Q: What surface does the binder cover?

A: The target is a carrier domain-containing protein from Legionellales. The binder, an antibody Fv, covers a largely hydrophobic helix and a neighboring loop rich in acidic residues. The structures are models, and every statement about binding is a prediction drawn from them, not a measurement.

Q: Here is the target: MKHNLTEKIKNALIKVLNLDSNKNIISTTRLKEDLGLDSMSSLTFLMALEESIIGFIVDPETLESNHLETLDTITEYVLLQLKEAKDVYY

And the starting Fv: VH: QVQLQQSGAELVRPGTSVKVSCKASGYTFTDHDMQWIKQRPGQGLEWIGVIIPAKDKIDYNANFKGKATLTADKSSSIVYMQLSSLTSDDSAVYFCARSLTPRIRIIAYWGQGTTLTVSS VL: DVVMTQTPLSLPVSLGDQASISCSSSQSVNKIVFILLLHWYLQKPGQSPKLLIYKFIMRFSGVPDRFSGSGSGTYFTLKISRVEAEDLGVYFCSQNKKYRATFGGGTKLEIK

Predicted starting complex, target first:
């Protein structure tokens, strides 16, 4: 489950940032400092995740800047939102 | 097809109350919130409040507390807004609107509007 | 509440022109958590408002790609690359932080 999700997230980063398909992205890779993610590409990236990950919706009230620090931190945010999607909202 | 059908235009006297209805169809009523918006001529759009049928929860703009009362009938898929102690400032078009997604209250689908005229 | 200030109040155009409508907010559009809460609506004459752009750049279903959102600093902008007759009406920007929507005052797009 987490491995397949991590691969979807990597693919979204590659597409949104126009990275080489062979770019090495690991759990500690920093999205801003190592990959060049900025505010606008962060928005495009999050919307790409919503499109590709069934059941994932970004909640603006819970999203914080530290969630976009590394591959691992955004992966954990996506996992948290997928768990909360099983509950009645509110 | 998401459809929000509102009750017809109202002409009422100051100091009375009115109840506007919004019948929802084309989706599972309890999966989404329902919001209400006021539009006076020559003025912008003003959020009144939201009702969340799944949780029987209601939240109001402070400017409309005591003025507006939202209720829902889940069995008929109708949301009501009652406006009390009417004045000429309440003359406006009132819209019900449904959110885009169940968890994020982005206003996406609008009813046709109900014109309220308060005149003596 | 987040204040939305919209300019111009009226924007006369010829069909085929590019149009640009601005909205300013009390919060910077450079913050990802706020730009996810920014939306645009069109109200055609005699109709209810309709969602055009949500989450700053996402076009709602059926909205042509001649509509786009952008922004910098405290301003965000709706652009229409080639105005068509069906695009005429009043445009509203919106934000919904804490699920409480506020709207700009509107910009009327009309023929010269």
């Amino acid at each position: 489950m987490k491995h397949n999700l991590t691969e979807k997230i990597k693919n979204a980063l590659i597409k949104v940032l126009n990275l080489d398909s062979n770019k090495n992205i690991i759990s500690t890779t920093r999205l801003k400092e190592d990959l060049g993610l900025d505010s606008m590409s962060s928005l495009t990236f999050l919307m790409a995740l919503e499109e590709s990950i069934i059941g994932f919706i970004v909640d603006p009230e819970t999203l914080e800047s530290n969630h976009l620090e590394t591959l691992d931190t955004i992966t954990e945010y996506v996992l948290l939102q997928l768990k909360e999607a099983k509950d009645v909202y509110y | 097809q998401v459809q929000l059908q509102q009750s017809g235009a109202e002409l009422v006297r100051p100091g009375t109350s009115v109840k506007v209805s919004c019948k929802a169809s084309g989706y599972t009523f309890t999966d989404h919130d329902m919001q209400w918006i006021k539009q006076r001529p020559g003025q912008g759009l003003e959020w009144i409040g939201v009702i969340i049928p799944a949780k029987d929860k209601i939240d109001y703009n402070a400017n409309f507390k005591g003025k507006a009362t939202l209720t829902a009938d889940k069995s008929s898929s109708i949301v009501y807004m009652q406006l009390s102690s009417l004045t000429s400032d309440d003359s406006a078009v009132y819209f019900c609107a449904r959110s885009l997604t169940p968890r994020i209250r982005i206003i996406a689908y609008w009813g046709q509007g109900t014109t309220l005229t308060v005149s003596s | 509440d987040v204040v939305m200030t919209q300019t111009p109040l009226s924007l006369p155009v010829s069909l085929g022109d590019q149009a640009s409508i601005s909205c300013s907010s009390s919060q910077s559009v450079n913050k990802i958590v706020f730009i996810l809460l920014l939306h645009w609506y069109l109200q055609k004459p005699g109709q209810s408002p309709k969602l055009l752009i949500y989450k700053f750049i996402m076009r709602f279903s059926g909205v042509p790609d001649r509509f786009s959102g952008s922004g910098s600093g405290t301003y965000f902008t709706l652009k229409i690359s080639r105005v068509e007759a069906e695009d005429l009406g009043v445009y509203f920007c919106s934000q919904n932080k804490k699920y409480r929507a506020t709207f700009g005052g509107g910009t009327k797009l009309e023929i010269k």

How are residues named?

A: Numbering is sequential along each chain. HC and LC mark the binder's heavy and light chains; unmarked residues are the target's. Each trial is compared with the template, the best design so far.

Q: HC Ile104 rests against Ile57 and Asp59. What does HC Ile104→Val do?

A: Computed binding holds level, so the template stays. The shorter valine only grazes Ile57 and Val58, while HC Arg103 gains contact with Ile57, perhaps compensating.

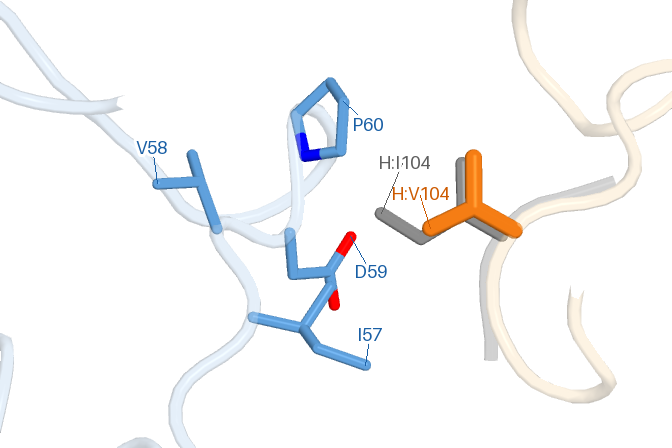
HC Ile104→Val near Ile57 and Asp59, with the old side chain gray, the new one orange and target residues blue. Throughout, dashed lines are the polar contacts of just the one model drawn; the discussion ignores those that don't recur across predictions.

Q: What about HC Asp31→Ser, HC Arg103→Glu, LC Ile35→Asn and LC Phe56→Met together?

A: HC Asp31 brushes Tyr89; HC Arg103 touches Tyr89, hydrogen-bonds to Gln81 and pairs with Glu84. Both LC residues contact Leu43, and LC Phe56 also meets Met40. The set is computed to be neutral and is dropped. The serine has no steady contact, the glutamate lies against Ile57, and both LC replacements keep their partners. The arginine's salt bridge seems dispensable, though the other changes could mask its loss.

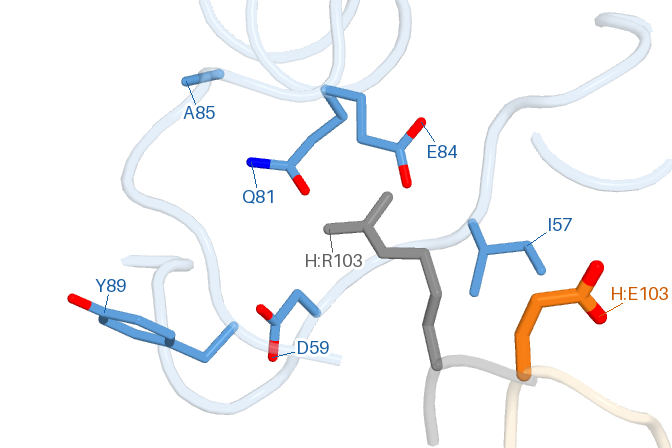
HC Arg103→Glu with Ile57, Gln81, Glu84 and Tyr89.

Q: And HC Thr30→Tyr, HC Arg105→Thr and LC Leu36→Ile?

A: Of these, only LC Leu36 has steady contacts, with Leu43 and Pro60. Computed binding barely moves, and the template stands. The pose shifts: the new isoleucine adds Val58, but LC Ile32 loses Leu43 and Leu46, so gains and losses may cancel.

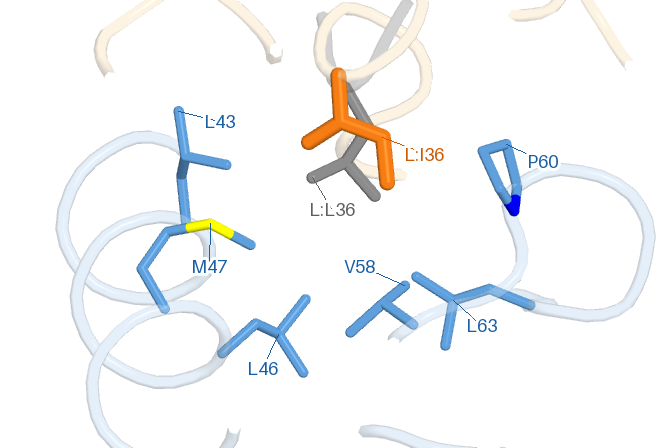
LC Leu36→Ile among Leu43, Val58 and Pro60.

Q: LC Val33 skims Pro60 and Leu63. How does LC Val33→Lys fare?

A: Computed binding goes up, making this the template. The lysine lies along Pro60 and Glu61 and forms a salt bridge with Glu64. Its length and positive charge probably suit this acidic loop better than a short hydrophobic group.

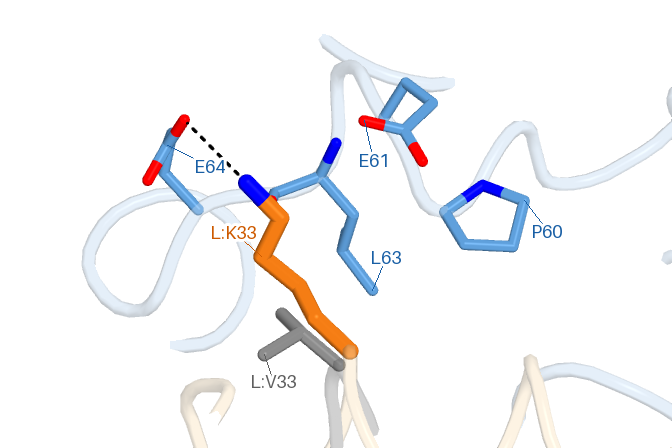
LC Val33→Lys beside Pro60, Glu61, Leu63 and Glu64.

Q: LC Lys97 just reaches Glu61. What happens with LC Lys97→Asn?

A: The change is computed to be unfavorable and is discarded. Asparagine touches Glu61 just as lightly, so contacts do not explain the result. Losing a positive charge near the acidic loop may weaken longer-range attraction.

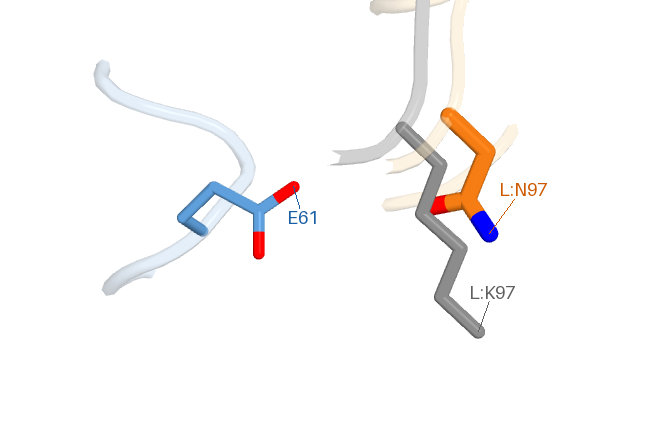
LC Lys97→Asn near Glu61.

Q: LC Asn96 also brushes Glu61. What of LC Asn96→Asp?

A: Computed binding is about the same, and the template is unaltered. The aspartate makes no steady contact, perhaps sitting too far out for its charge to matter.

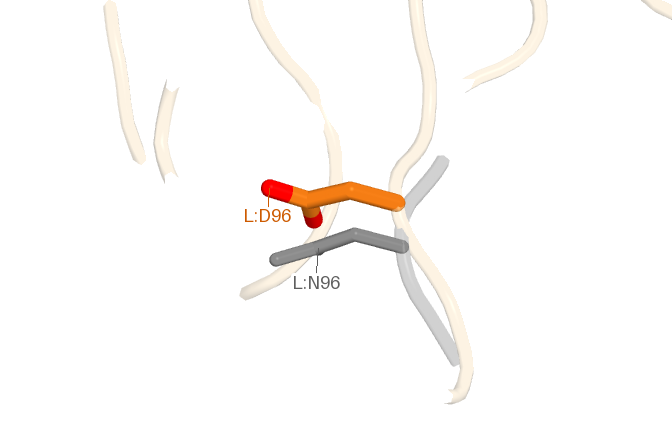
LC Asn96→Asp, with no target residue close enough to draw.

Q: LC Tyr99 hydrogen-bonds to Asp59 and leans on Glu61. How does LC Tyr99→Lys compare?

A: It is computed to be neutral, so tyrosine stays. The lysine finds no stable partner, and LC Lys33 loses touch with Glu61. Why these losses cost so little is unclear.

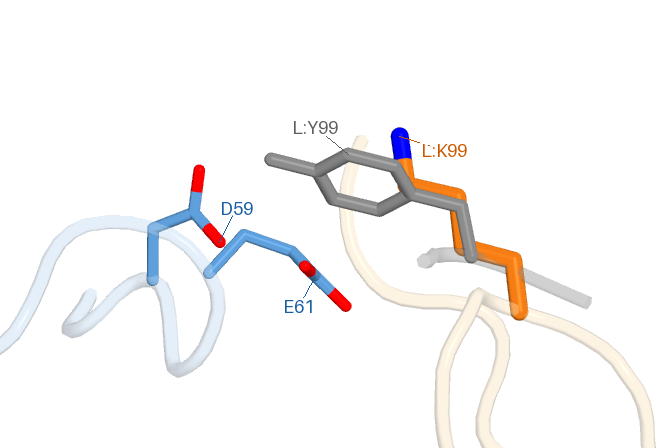
LC Tyr99→Lys near Asp59 and Glu61.

Q: What comes of HC Thr101→Asp, HC Ile104→Leu and LC Ile35→Phe?

A: Beforehand, both HC residues contact Ile57, HC Ile104 also meets Asp59, and LC Ile35 touches Leu43. The trio is computed to be favorable and becomes the template. The aspartate only grazes Ile57, the leucine keeps that contact, and the phenylalanine spreads across Ser39, Met40 and Leu43. Broader coverage of the helix is a plausible reason, but no single change can be credited.

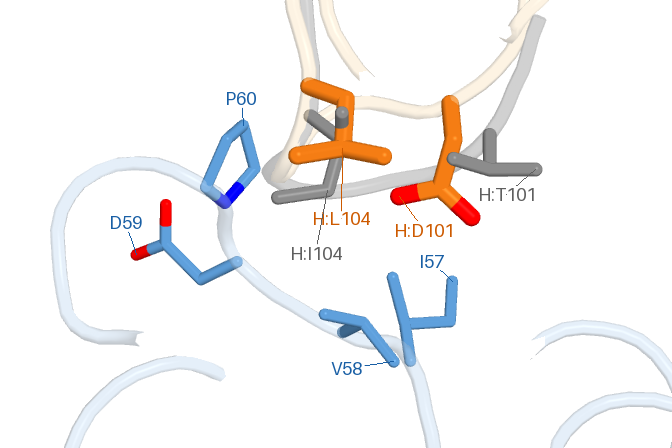
HC Ile104→Leu and HC Thr101→Asp beside Ile57 and Asp59.

Q: HC Leu104 now sits against Ile57. What does HC Leu104→Met bring?

A: Little difference in computed binding, so leucine remains. Methionine also contacts Ile57, and HC Lys55 picks up Tyr89. The position appears to accept several hydrophobic shapes.

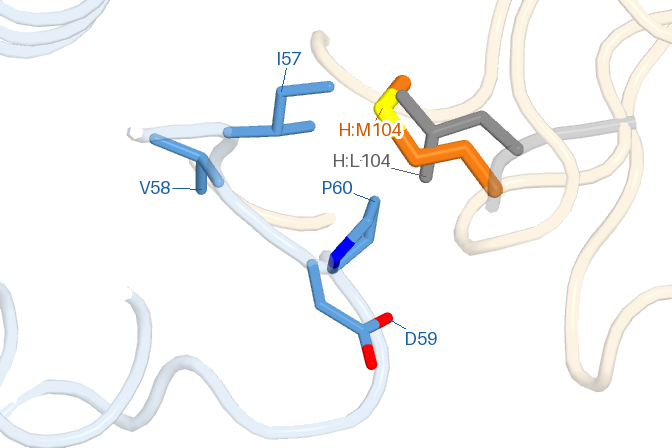
HC Leu104→Met near Ile57, Val58 and Asp59.

Q: LC Phe56 lies on Met40 and Leu43. How about LC Phe56→Leu?

A: Computed binding goes up, and the template takes the change. Leucine touches the same two residues, so its partners do not explain the gain. A smaller side chain may fit more comfortably now that LC Phe35 shares this patch.

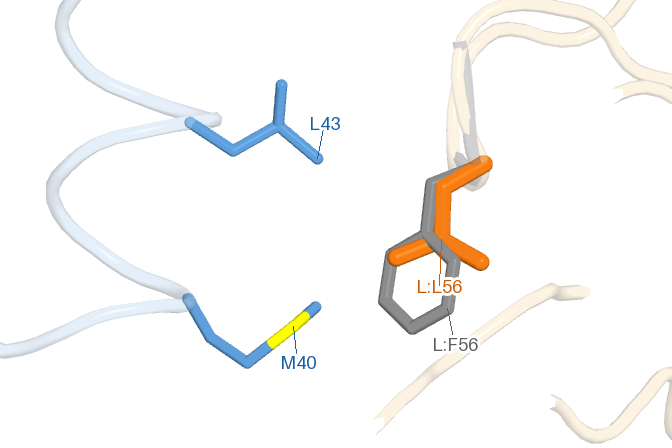
LC Phe56→Leu against Met40 and Leu43.

Q: LC Ala101 has no steady target contact. What does LC Ala101→Thr do?

A: Computed binding is essentially unchanged, and alanine is kept. Threonine also stays clear of the target, which likely explains the indifference.

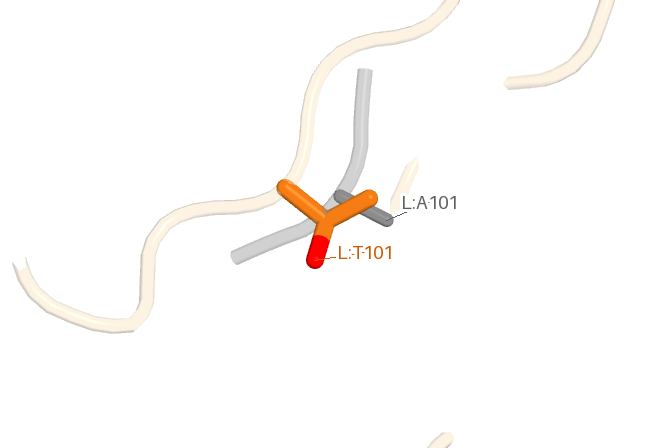
LC Ala101→Thr, with no target residue within drawing range.

Q: What about HC Arg103→Leu, LC Asn30→Phe and LC Ile57→Met?

A: In the template, HC Arg103 contacts Ile57 and Tyr89, LC Asn30 grazes Ser65, and LC Ile57 touches Leu43. The combination is computed to be strongly unfavorable and is rejected. The complex cannot be modeled reliably, so neither new contacts nor a culprit can be identified. Lost arginine charge alone is a doubtful explanation, since glutamate was tolerated there in an earlier combination.

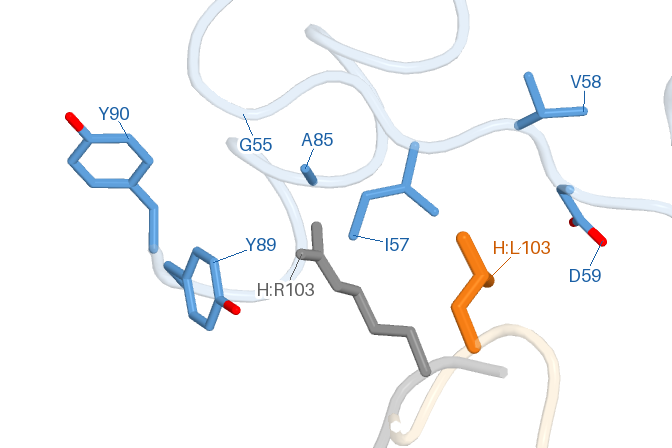
HC Arg103→Leu with Ile57, Asp59 and Tyr89.

Q: And HC Asp31→Asn, LC Lys31→Pro, LC Phe34→Leu and LC Leu37→Asn?

A: HC Asp31 and LC Phe34 lack steady contacts, LC Lys31 skims Ser39, and LC Leu37 rests on Pro60. Together the changes raise computed binding, and all four enter the template. The replacements show the same contacts, leaving the cause open. Three lie in the first LC binding loop, whose shape they may stabilize.

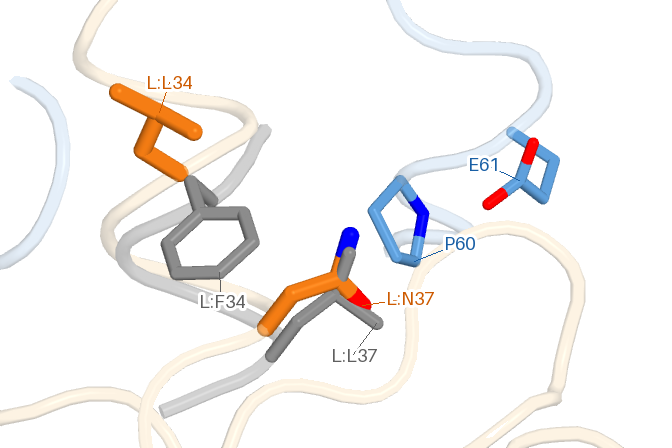
LC Leu37→Asn and LC Phe34→Leu near Pro60 and Glu61.

Q: LC Lys55 lies along Met47 and pairs with Glu50. What happens with LC Lys55→Ile?

A: Computed binding goes down sharply, so lysine stays. Isoleucine only brushes Leu43 and Met47, the salt bridge disappears, and LC Asn37 loses Pro60. Lysine probably does two jobs here, covering the methionine with its carbon chain and meeting the glutamate with its charged tip.

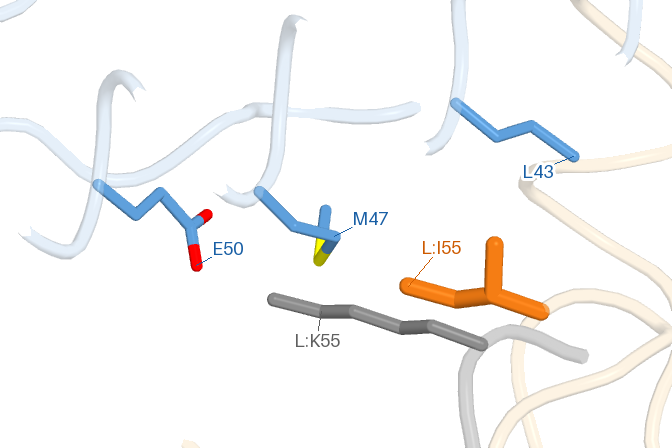
LC Lys55→Ile with Leu43, Met47 and Glu50.

Q: How do HC Ala108→Gly, LC Met58→Lys and LC Ala101→Thr fare?

A: Neither alanine has a steady contact, while LC Met58 touches Met47. The set leaves computed binding level and is not kept. The lysine retains Met47 and adds a salt bridge to Glu50, which may offer little because LC Lys55 already pairs with it.

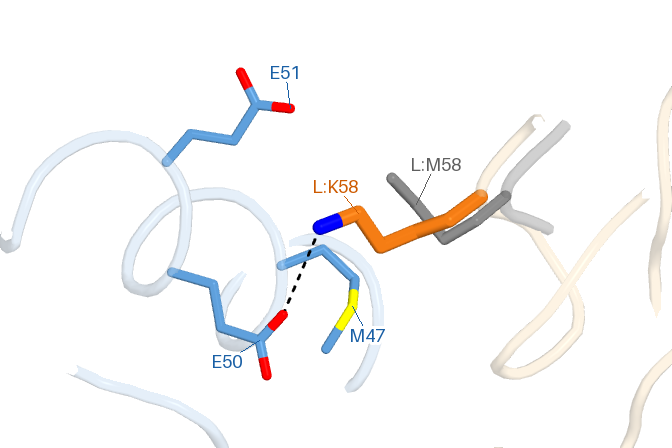
LC Met58→Lys near Met47, Glu50 and Glu51.

Q: LC Lys98 hydrogen-bonds to Glu61 through its backbone. What about LC Lys98→Gly?

A: The change is computed to be neutral, and the template stands. Glycine keeps the backbone bond, which may be why the side chain is expendable. Elsewhere, HC Arg105 gains a salt bridge to Asp59 as LC Tyr99 loses Glu61.

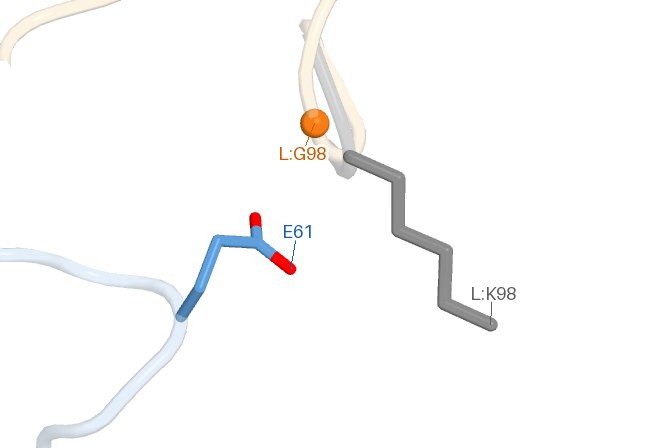
LC Lys98→Gly beside Glu61.

Q: Which design is best overall?

A: The template carrying HC Asp31→Asn, Thr101→Asp and Ile104→Leu, with LC Lys31→Pro, Val33→Lys, Phe34→Leu, Ile35→Phe, Leu37→Asn and Phe56→Leu. Its computed binding is far above the start's, and its interface is modeled with confidence.

Its sequence is: VH: QVQLQQSGAELVRPGTSVKVSCKASGYTFTNHDMQWIKQRPGQGLEWIGVIIPAKDKIDYNANFKGKATLTADKSSSIVYMQLSSLTSDDSAVYFCARSLDPRLRIIAYWGQGTTLTVSS VL: DVVMTQTPLSLPVSLGDQASISCSSSQSVNPIKLFLNLHWYLQKPGQSPKLLIYKLIMRFSGVPDRFSGSGSGTYFTLKISRVEAEDLGVYFCSQNKKYRATFGGGTKLEIK

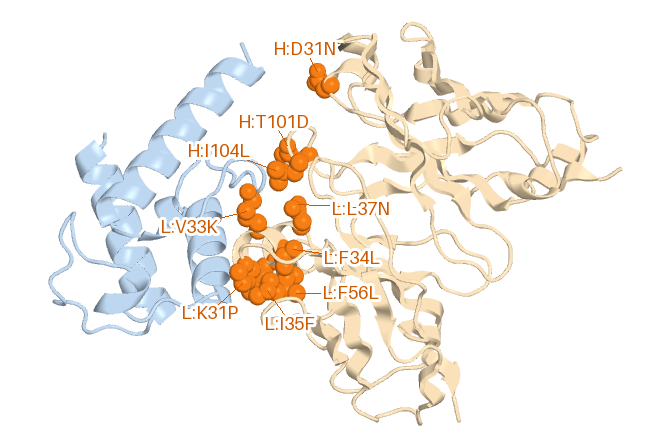
The final complex, target pale blue and binder pale orange, with side chains that differ from the start as orange spheres.

Q: What does this target want from a binder?

A: The predictions favor hydrophobic coverage of the helix around Met40, Leu43, Leu46 and Met47, supplied by LC Ile32, Phe35, Leu36, Leu56, Ile57 and Met58. Bigger is not always better, as leucine outranks phenylalanine at LC 56. The target's Ile57 accepts various hydrophobic side chains at HC 104, with HC Arg103 alongside.

They also favor well-placed lysines: LC Lys55 at Glu50, LC Lys33 at Glu64 and LC Lys97 near Glu61. Extra lysines at LC 58 or LC 99 bring no evident gain. The predictions argue against a short hydrophobic residue at LC 55, removing the charge at LC 97, and combining HC Leu103, LC Phe30 and LC Met57.